# Minibinder design against a Staphylococcus carboxymuconolactone decarboxylase family protein

The target was a carboxymuconolactone decarboxylase family protein from Staphylococcus, or possibly one domain of it.

Target sequence: MAIVELSDKGHTPYDRILGHVPKIYENWIALGDVLKKEEFLSAELKEEIRKMLAQNNNCLYCKAKGRPEKKFIDDKSIICIGFVDVFITQKGIMPKSSIELLKENLTEQEMVELFVYITFTNCQHQFGSLMSLQPEDGQ

Starting binder, 94 residues: MKEILYKMFEIILKSKNGEEAVEKLEKFKDEEFKNSDFSPEEVDKAYDFIFSKRFYRGMFIKKLIEKSDDDDEEVEELKKNEFNEFNDFLKELQ

In silico complex, binder last:
Amino acid sequence: MAIVELSDKGHTPYDRILGHVPKIYENWIALGDVLKKEEFLSAELKEEIRKMLAQNNNCLYCKAKGRPEKKFIDDKSIICIGFVDVFITQKGIMPKSSIELLKENLTEQEMVELFVYITFTNCQHQFGSLMSLQPEDGQ
Amino acid sequence: MKEILYKMFEIILKSKNGEEAVEKLEKFKDEEFKNSDFSPEEVDKAYDFIFSKRFYRGMFIKKLIEKSDDDDEEVEELKKNEFNEFNDFLKELQ
Repeated sequence: MAIVELSDKGHTPYDRILGHVPKIYENWIALGDVLKKEEFLSAELKEEIRKMLAQNNNCLYCKAKGRPEKKFIDDKSIICIGFVDVFITQKGIMPKSSIELLKENLTEQEMVELFVYITFTNCQHQFGSLMSLQPEDGQ
Repeated sequence: MKEILYKMFEIILKSKNGEEAVEKLEKFKDEEFKNSDFSPEEVDKAYDFIFSKRFYRGMFIKKLIEKSDDDDEEVEELKKNEFNEFNDFLKELQ
């Protein structure tokens, strides 16, 4: 059971907790929607990264949203996914050469989008963990 | 199963890019179906583990090693940790 009662605003249990503070809810959802769509990085790659990050945190709700399944074989995707995997295992501490490797393979726009996606996704998972959100039925 | 996983891991570390690594891993998997005492299901599990768990990280660390100086302590620590984590996994399979 989540730490707080679910509000009347929102559709999912996660949303309904955010709905206690409607302005935060609205902006949180808007940013999430922008980040899910392809901008400089493909939506498919970002969704795989989301699943990776979800499987490595304490948010049971987030984990229930699926596991990584798609294989990527192009160098850009491999570098992004590998970076995230090492980022997770090194708890955010990365060698200087890992940043230089990203710079050689990504545009500045792609690199900023990747880092915002990683950090906001982790923020979402930490929120779900703090609120003790449980998986929905059927997941 | 331990020997198969180690061979697949070496393929990842020795391949020049993702396309070559996947090609070699698929070929290795096909050959192990033909020549090994392991069932097709066991070989598939080993392939899926390597691809999902070690492929991306292995390729990334390999590129870091190629890019860094020989005495980059942070890259050497990553290499050591990857090798240790892989060996720990192999011990658990026994």

The site spanned two target helices, around Asp75–Gln90 and Lys96–Glu104, and the neighbouring loops. It combined nonpolar side chains such as Ile78, Ile79, Phe83 and Leu101 with several charged ones. All structures and outcomes here came from predictions and may not reflect real binding.

Substitutions refer to the binder. Each variant was built on and compared with the baseline, the best design up to that point.

## 1. F60M/L64I

F60M/L64I was predicted to diminish binding. On binder helix 3, Phe60 had reached the target's Ile79, Gly82, Phe83, Val86, Ser98 and Leu101, whereas methionine missed Ile79 and Ser98. Ile64 kept leucine's partners, so poorer filling at position 60 was the likelier cause.

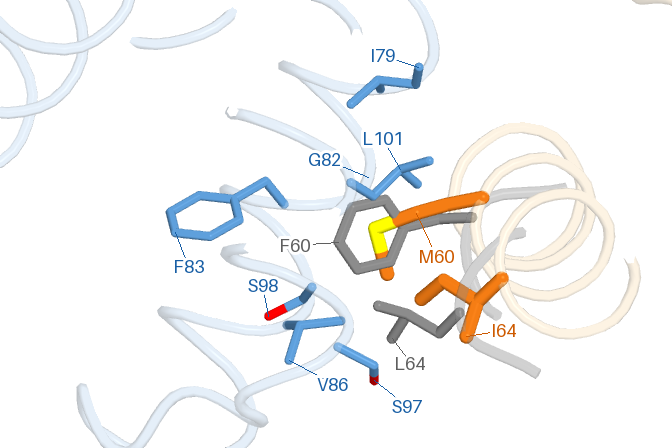
F60M/L64I near target Ile79, Phe83 and Leu101, with old side chains gray, new ones orange and target residues blue. Here and below, any dashes link polar atoms that lie close in one sampled model; some don't hold up in repeat predictions, and the text doesn't count them.

## 2. G18D/Y56I

G18D/Y56I was predicted to be strongly deleterious, and no reliable pose emerged. Binder Tyr56 had hydrogen-bonded to the target's Phe72 backbone and lain against Ile78 and Ile81. Isoleucine cannot make that bond, while aspartate at position 18 may have been repelled by target Asp75.

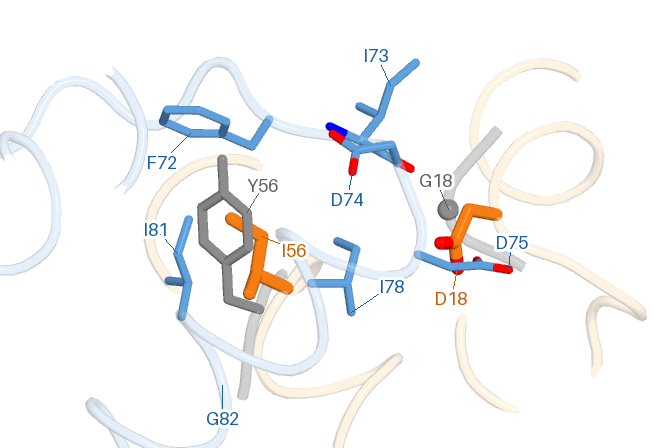
G18D/Y56I with target Phe72, Asp75, Ile78 and Ile81.

## 3. Y47W/F51K

For Y47W/F51K, the prediction was diminished binding. Binder Phe51 had rested against target Lys71, but its replacement only grazed Lys70, and Trp47 found no lasting partner. Although binder Ser52 and Tyr56 gained contact with Lys70, a positive charge probably suited this lysine-bearing loop poorly.

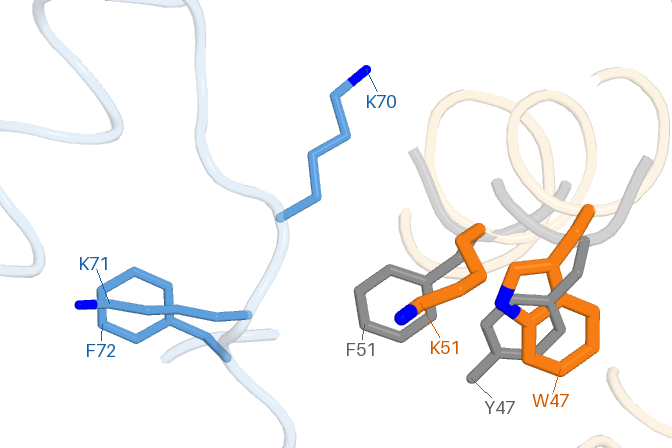
Y47W/F51K beside target Lys70, Lys71 and Phe72.

## 4. E42I/F51W

E42I/F51W was predicted to boost binding. The larger ring at binder position 51 lay along target Gly66, Arg67 and Pro68 instead of Lys71, plausibly covering more of that stretch. Position 42 made no lasting target contact, though an indirect contribution remained possible. Both substitutions entered the baseline.

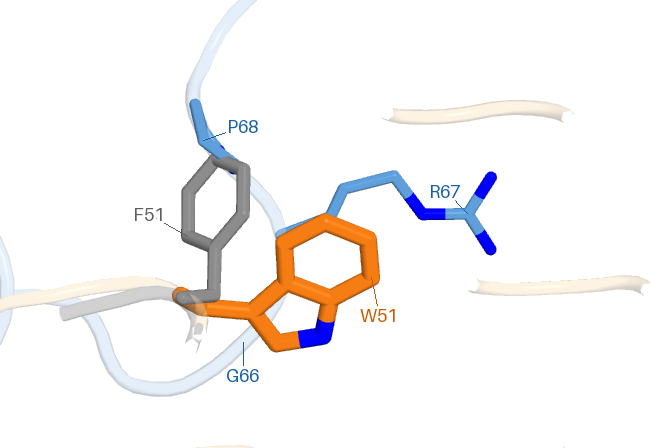
F51W with target Gly66, Arg67 and Pro68, the old binder superimposed on the new pose.

## 5. F33L/S68T

F33L/S68T was predicted to be neutral. Binder position 33 stayed off the interface, and Thr68 brushed target Ser97 as serine had. A new hydrogen bond from binder Asn81 to target Gln90 brought no evident gain, and the baseline stood.

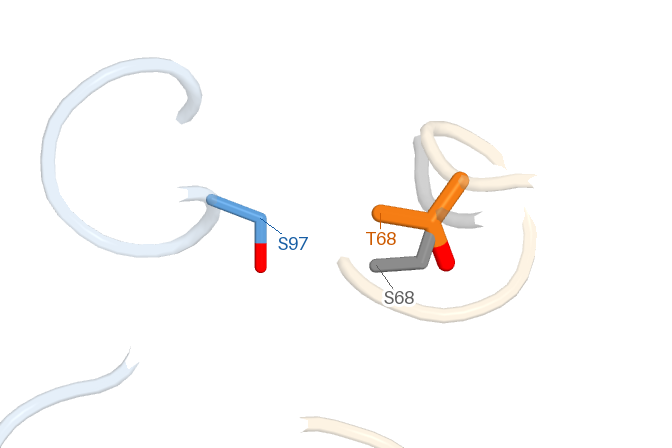
S68T next to target Ser97.

## 6. M59V/F60K

A large loss of binding was predicted for M59V/F60K, which could not be placed reliably. Lysine would put a charge in the largely nonpolar patch that binder Phe60 had filled. Valine may also have fallen short of target Ile78, the partner of Met59.

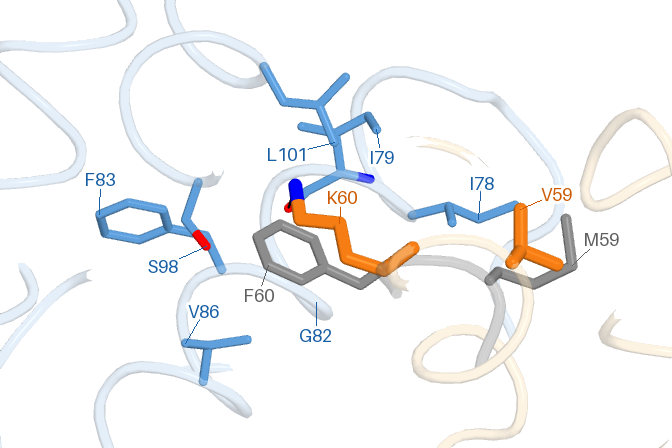
M59V/F60K with target Ile78, Phe83, Val86 and Leu101.

## 7. K53N/L64Y

K53N/L64Y was predicted to diminish binding sharply, leaving the pose uncertain. Binder Lys53 had only skirted target Asp85, whereas Leu64 had nestled against Ser97, Ser98 and Leu101. Tyrosine may have been too bulky for that space.

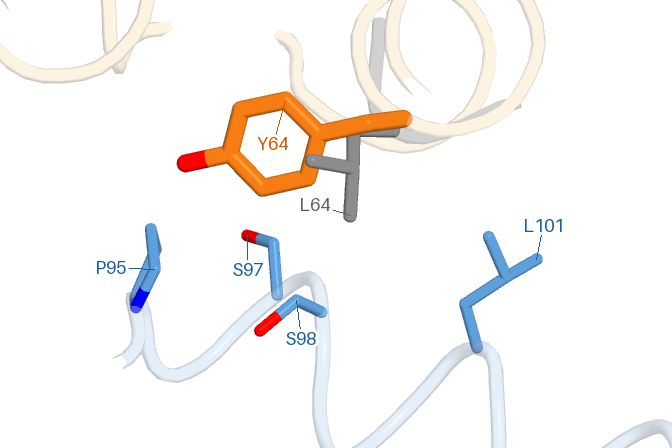
L64Y among target Pro95, Ser97, Ser98 and Leu101.

## 8. F60M/K63F/K67L

F60M/K63F/K67L was predicted to be beneficial. Binder Phe63 kept the lysine's contacts with target Ile79 and Leu101 and added Asp75. Leu67 gave up a salt bridge to target Glu104 and lay against Ser97, Glu100 and Leu101. New hydrogen bonds joined the binder's Gly18 backbone to target Asp75, and binder Arg57 to the target's Asp85 backbone.

Met60 again covered less than phenylalanine, and binder Glu26 and Trp51 lost contact with target Arg67. Better nonpolar burial around Leu101 probably outweighed these losses. All three substitutions were carried forward.

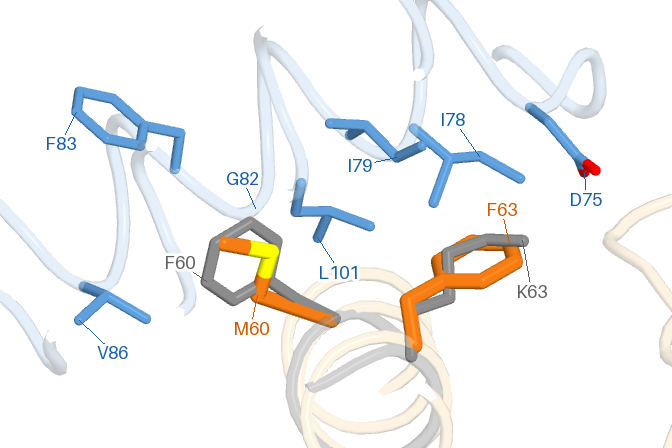
F60M and K63F with target Asp75, Ile79, Phe83 and Leu101.

## 9. W51Y/Y56F/F63K

W51Y/Y56F/F63K was predicted to be deleterious. Without a hydroxyl, binder Phe56 made no hydrogen bond to the target's Phe72 backbone. Lys63 did not reach target Asp75, and the bond from binder Gly18 to that residue disappeared. Tyr51 gained contact with target Gly66–Pro68, apparently without compensating.

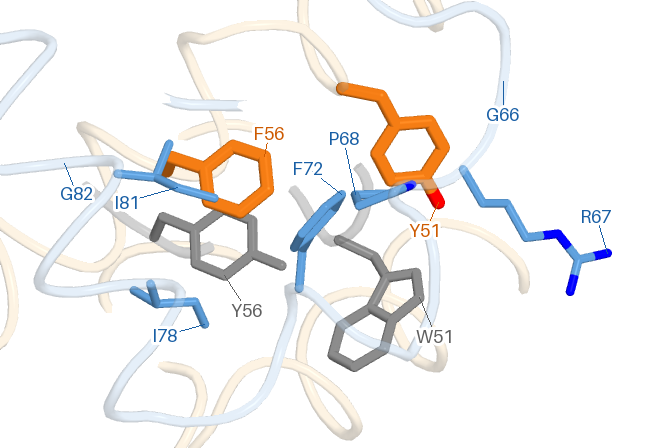
W51Y and Y56F near target Gly66–Pro68, Phe72 and Ile78.

## 10. R57K/F63A

With R57K/F63A, predicted binding fell steeply. Binder Lys57 still hydrogen-bonded to target Thr89, but lacked arginine's salt bridge and backbone bond to Asp85 and its contact with Val86. Ala63 reached only Leu101, presumably leaving a gap over target Ile79.

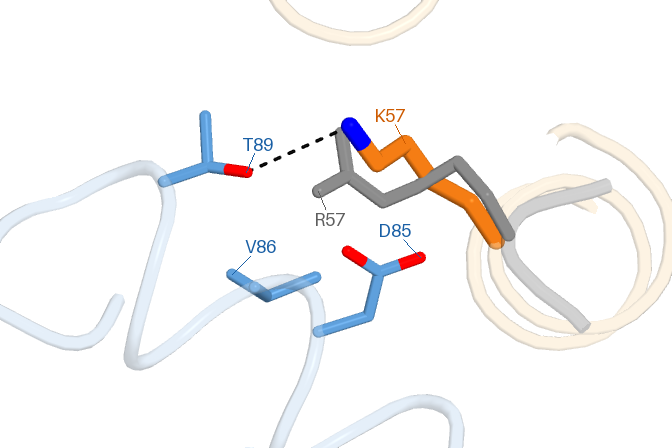
R57K facing target Asp85, Val86 and Thr89.

## 11. A46V/W51Y/R57K

A46V/W51Y/R57K was predicted to diminish binding. Binder Lys57 touched target Asp85 and Val86 and bonded to Thr89, but again lacked the salt bridge and backbone bond, a plausible cause. Neither Val46 nor Tyr51 held a target contact, and binder Glu19 lost target Ile73.

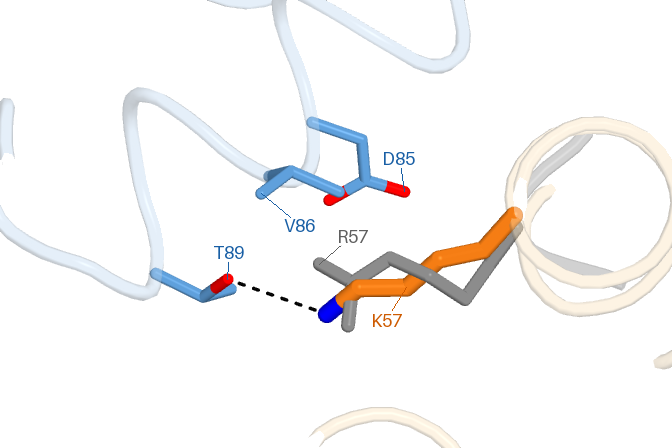
R57K with target Asp85, Val86 and Thr89.

## 12. N17V/V75M/L78F

N17V/V75M/L78F was predicted to be highly deleterious. Each new side chain made closer contact: Val17 with target Asp75, Met75 with Pro95, and Phe78 with Val86 and Gln90. However, binder Arg57 lost Val86 and its hydrogen bonds to Thr89 and the Asp85 backbone. Extra bulk on binder helix 4 may have displaced it.

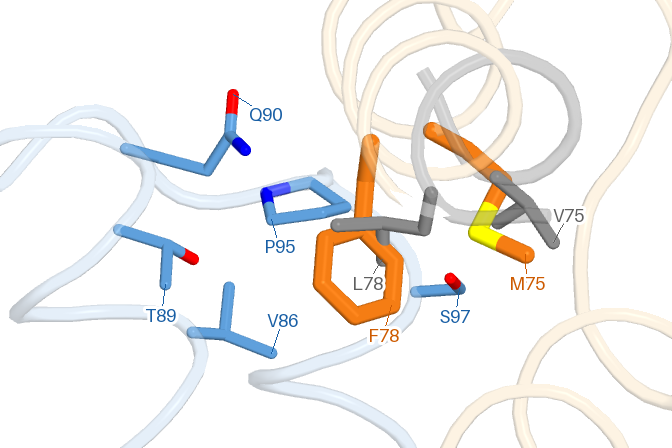
V75M and L78F near target Val86, Gln90 and Pro95.

## 13. R57L/M60I

R57L/M60I was predicted to diminish binding greatly and gave no dependable pose. Leucine could not reproduce binder Arg57's polar bonds to target Asp85 and Thr89. Branched isoleucine may also have fitted poorly over target Gly82 and Phe83.

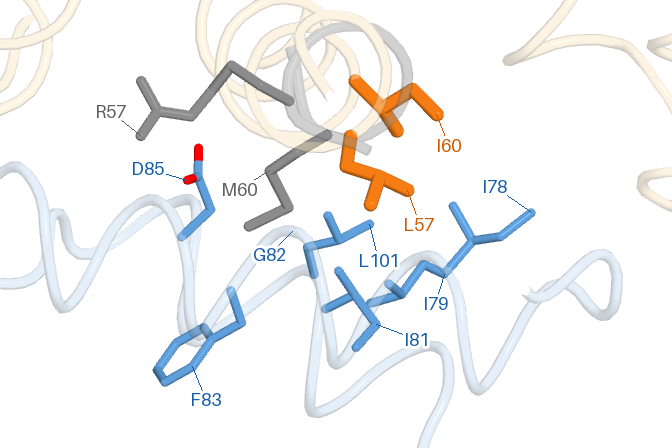
R57L/M60I with target Gly82, Phe83, Asp85 and Leu101.

## 14. F63I/L64S

The predicted effect of F63I/L64S was severely deleterious, with no convincing complex. Both binder positions had helped cover target Leu101. Shrinking one and making the other small and polar probably removed much of that burial.

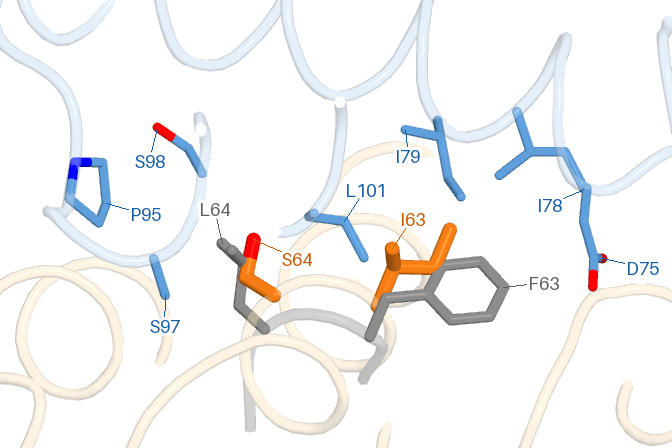
F63I/L64S superimposed on the earlier design's pose, near target Ile79, Ser98 and Leu101.

## 15. E19Y/S52I/R57K

E19Y/S52I/R57K was predicted to be neutral and was not adopted. Here binder Lys57 kept the salt bridge to target Asp85, though not the backbone bond. Tyr19 retained target Ile73 and added Asp74, Ile52 grazed Lys71, and binder Gly18 lost its bond to Asp75. Lysine thus seemed tolerable at position 57 when the bridge survived, although the added contacts may have offset a cost.

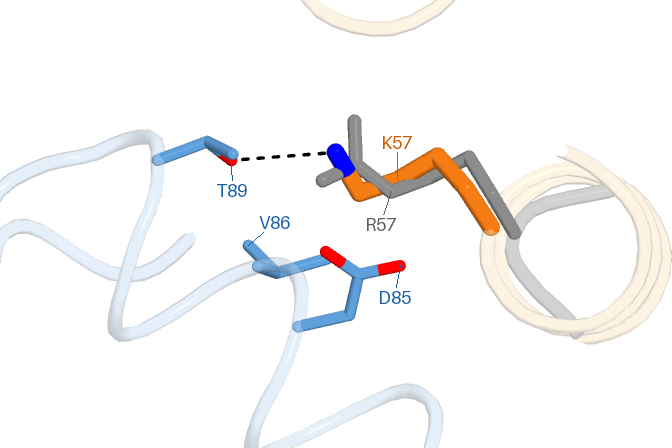
R57K beside target Asp85, Val86 and Thr89.

## 16. M60D/F63M

M60D/F63M was predicted to weaken binding drastically, and its placement was unreliable. Burying aspartate against target Phe83 and Leu101 would be costly without a compensating partner. Methionine also removed the binder's ring over target Ile79.

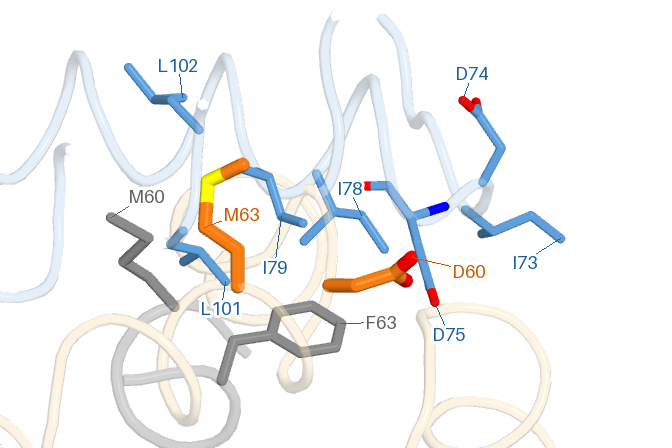
M60D/F63M overlaid on the earlier design's pose, with target Asp75, Ile79 and Leu101.

## 17. V22I/L78K

V22I/L78K was predicted to be strongly deleterious, yielding no trustworthy pose. Binder Val22 had touched target Ile73, while Leu78 had only lightly met Val86, Gln90 and Pro95. Those modest contacts did not explain so large a loss, though a charge at position 78 may have disturbed the binder's own packing.

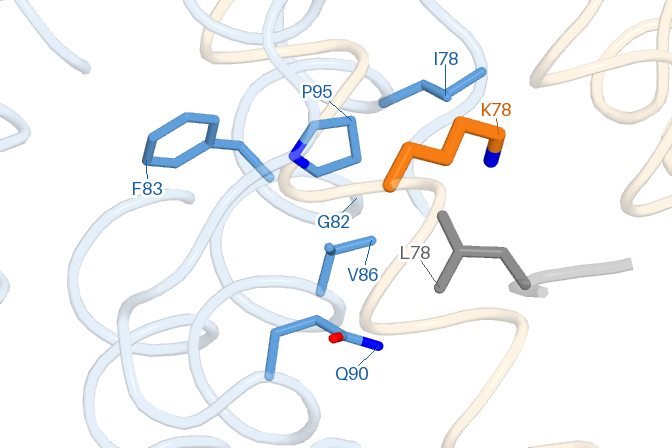
L78K overlaid on the earlier design's pose, near target Val86, Gln90 and Pro95.

## 18. M60F/S68T

M60F/S68T was predicted to boost binding. The restored ring at binder position 60 regained target Ile79, Val86 and Ser98 while keeping Gly82, Phe83 and Leu101. Thr68 still only brushed target Ser97 and had been part of a neutral pair in variant 5, so phenylalanine was the likelier contributor. Both joined the baseline.

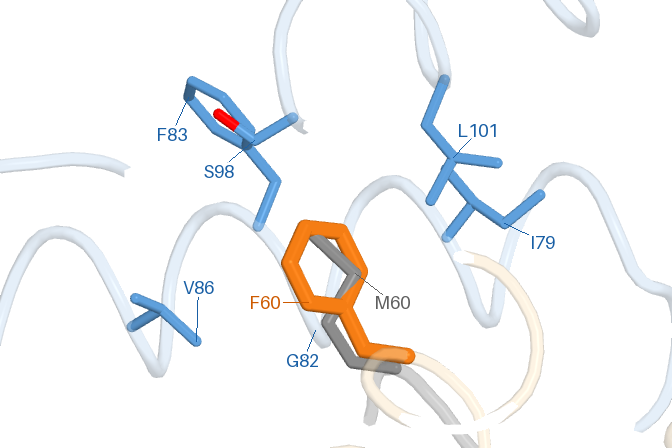
M60F amid target Ile79, Gly82, Phe83, Val86, Ser98 and Leu101.

## 19. D72E/E74F

For D72E/E74F, the predicted effect was neutral. Binder Phe74 kept target Pro95 and added Val86 and Gln90, but lost glutamate's hydrogen bond to the Lys96 backbone. Glu72 made no lasting contact, while binder Asp71 bonded to target Ser97 and binder Phe60 lost Ile79. Gains and losses apparently balanced, and the baseline was retained.

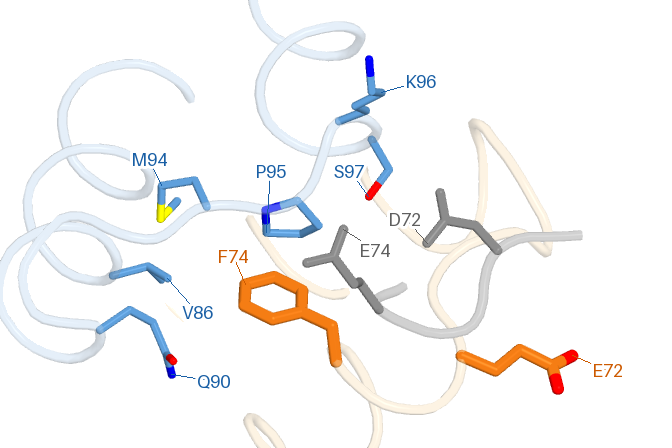
D72E/E74F near target Val86, Gln90 and Pro95–Ser97.

## The final design

Variant 18 was the best overall, differing from the start by E42I/F51W/K63F/K67L/S68T. It was predicted to bind far better than the starting design, with a confidently modelled interface.

Final sequence: MKEILYKMFEIILKSKNGEEAVEKLEKFKDEEFKNSDFSPEIVDKAYDFIWSKRFYRGMFIKFLIELTDDDDEEVEELKKNEFNEFNDFLKELQ

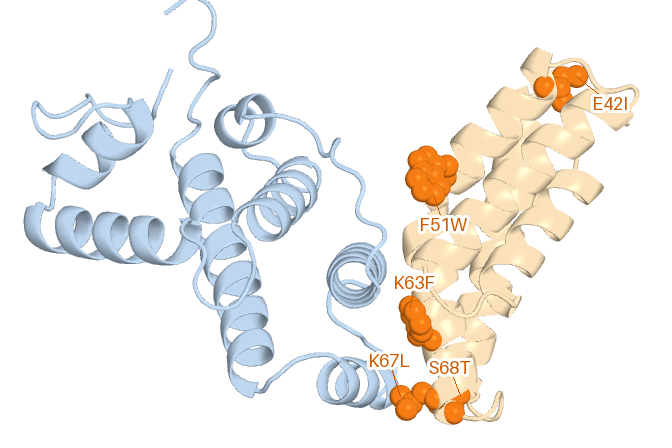
The final complex, with the target pale blue, the binder pale orange and side chains that differ from the start as orange spheres.

## What this target wants from a binder

The predictions favored a nonpolar face on binder helix 3 covering target Ile79, Phe83 and Leu101, with phenylalanine at positions 60 and 63 and leucine at 64 and 67. Beside it, binder Phe55 and Met59 covered target Ile78. Tryptophan was favored at 51, though its partners shifted, ending at target Lys71.

Around this core, the preferred designs kept polar anchors: binder Tyr56 to the target's Phe72 backbone, Arg57 to Asp85 and Thr89, and the Gly18 backbone to Asp75. Binder position 74 appeared more permissive.

The predictions argued against charge at binder position 60, small side chains at 63 or 64, tyrosine at 64, lysine or phenylalanine at 78, and losing the Tyr56 hydroxyl or the salt bridge to target Asp85. Because substitutions were always made in combination, these preferences for individual positions remained inferences.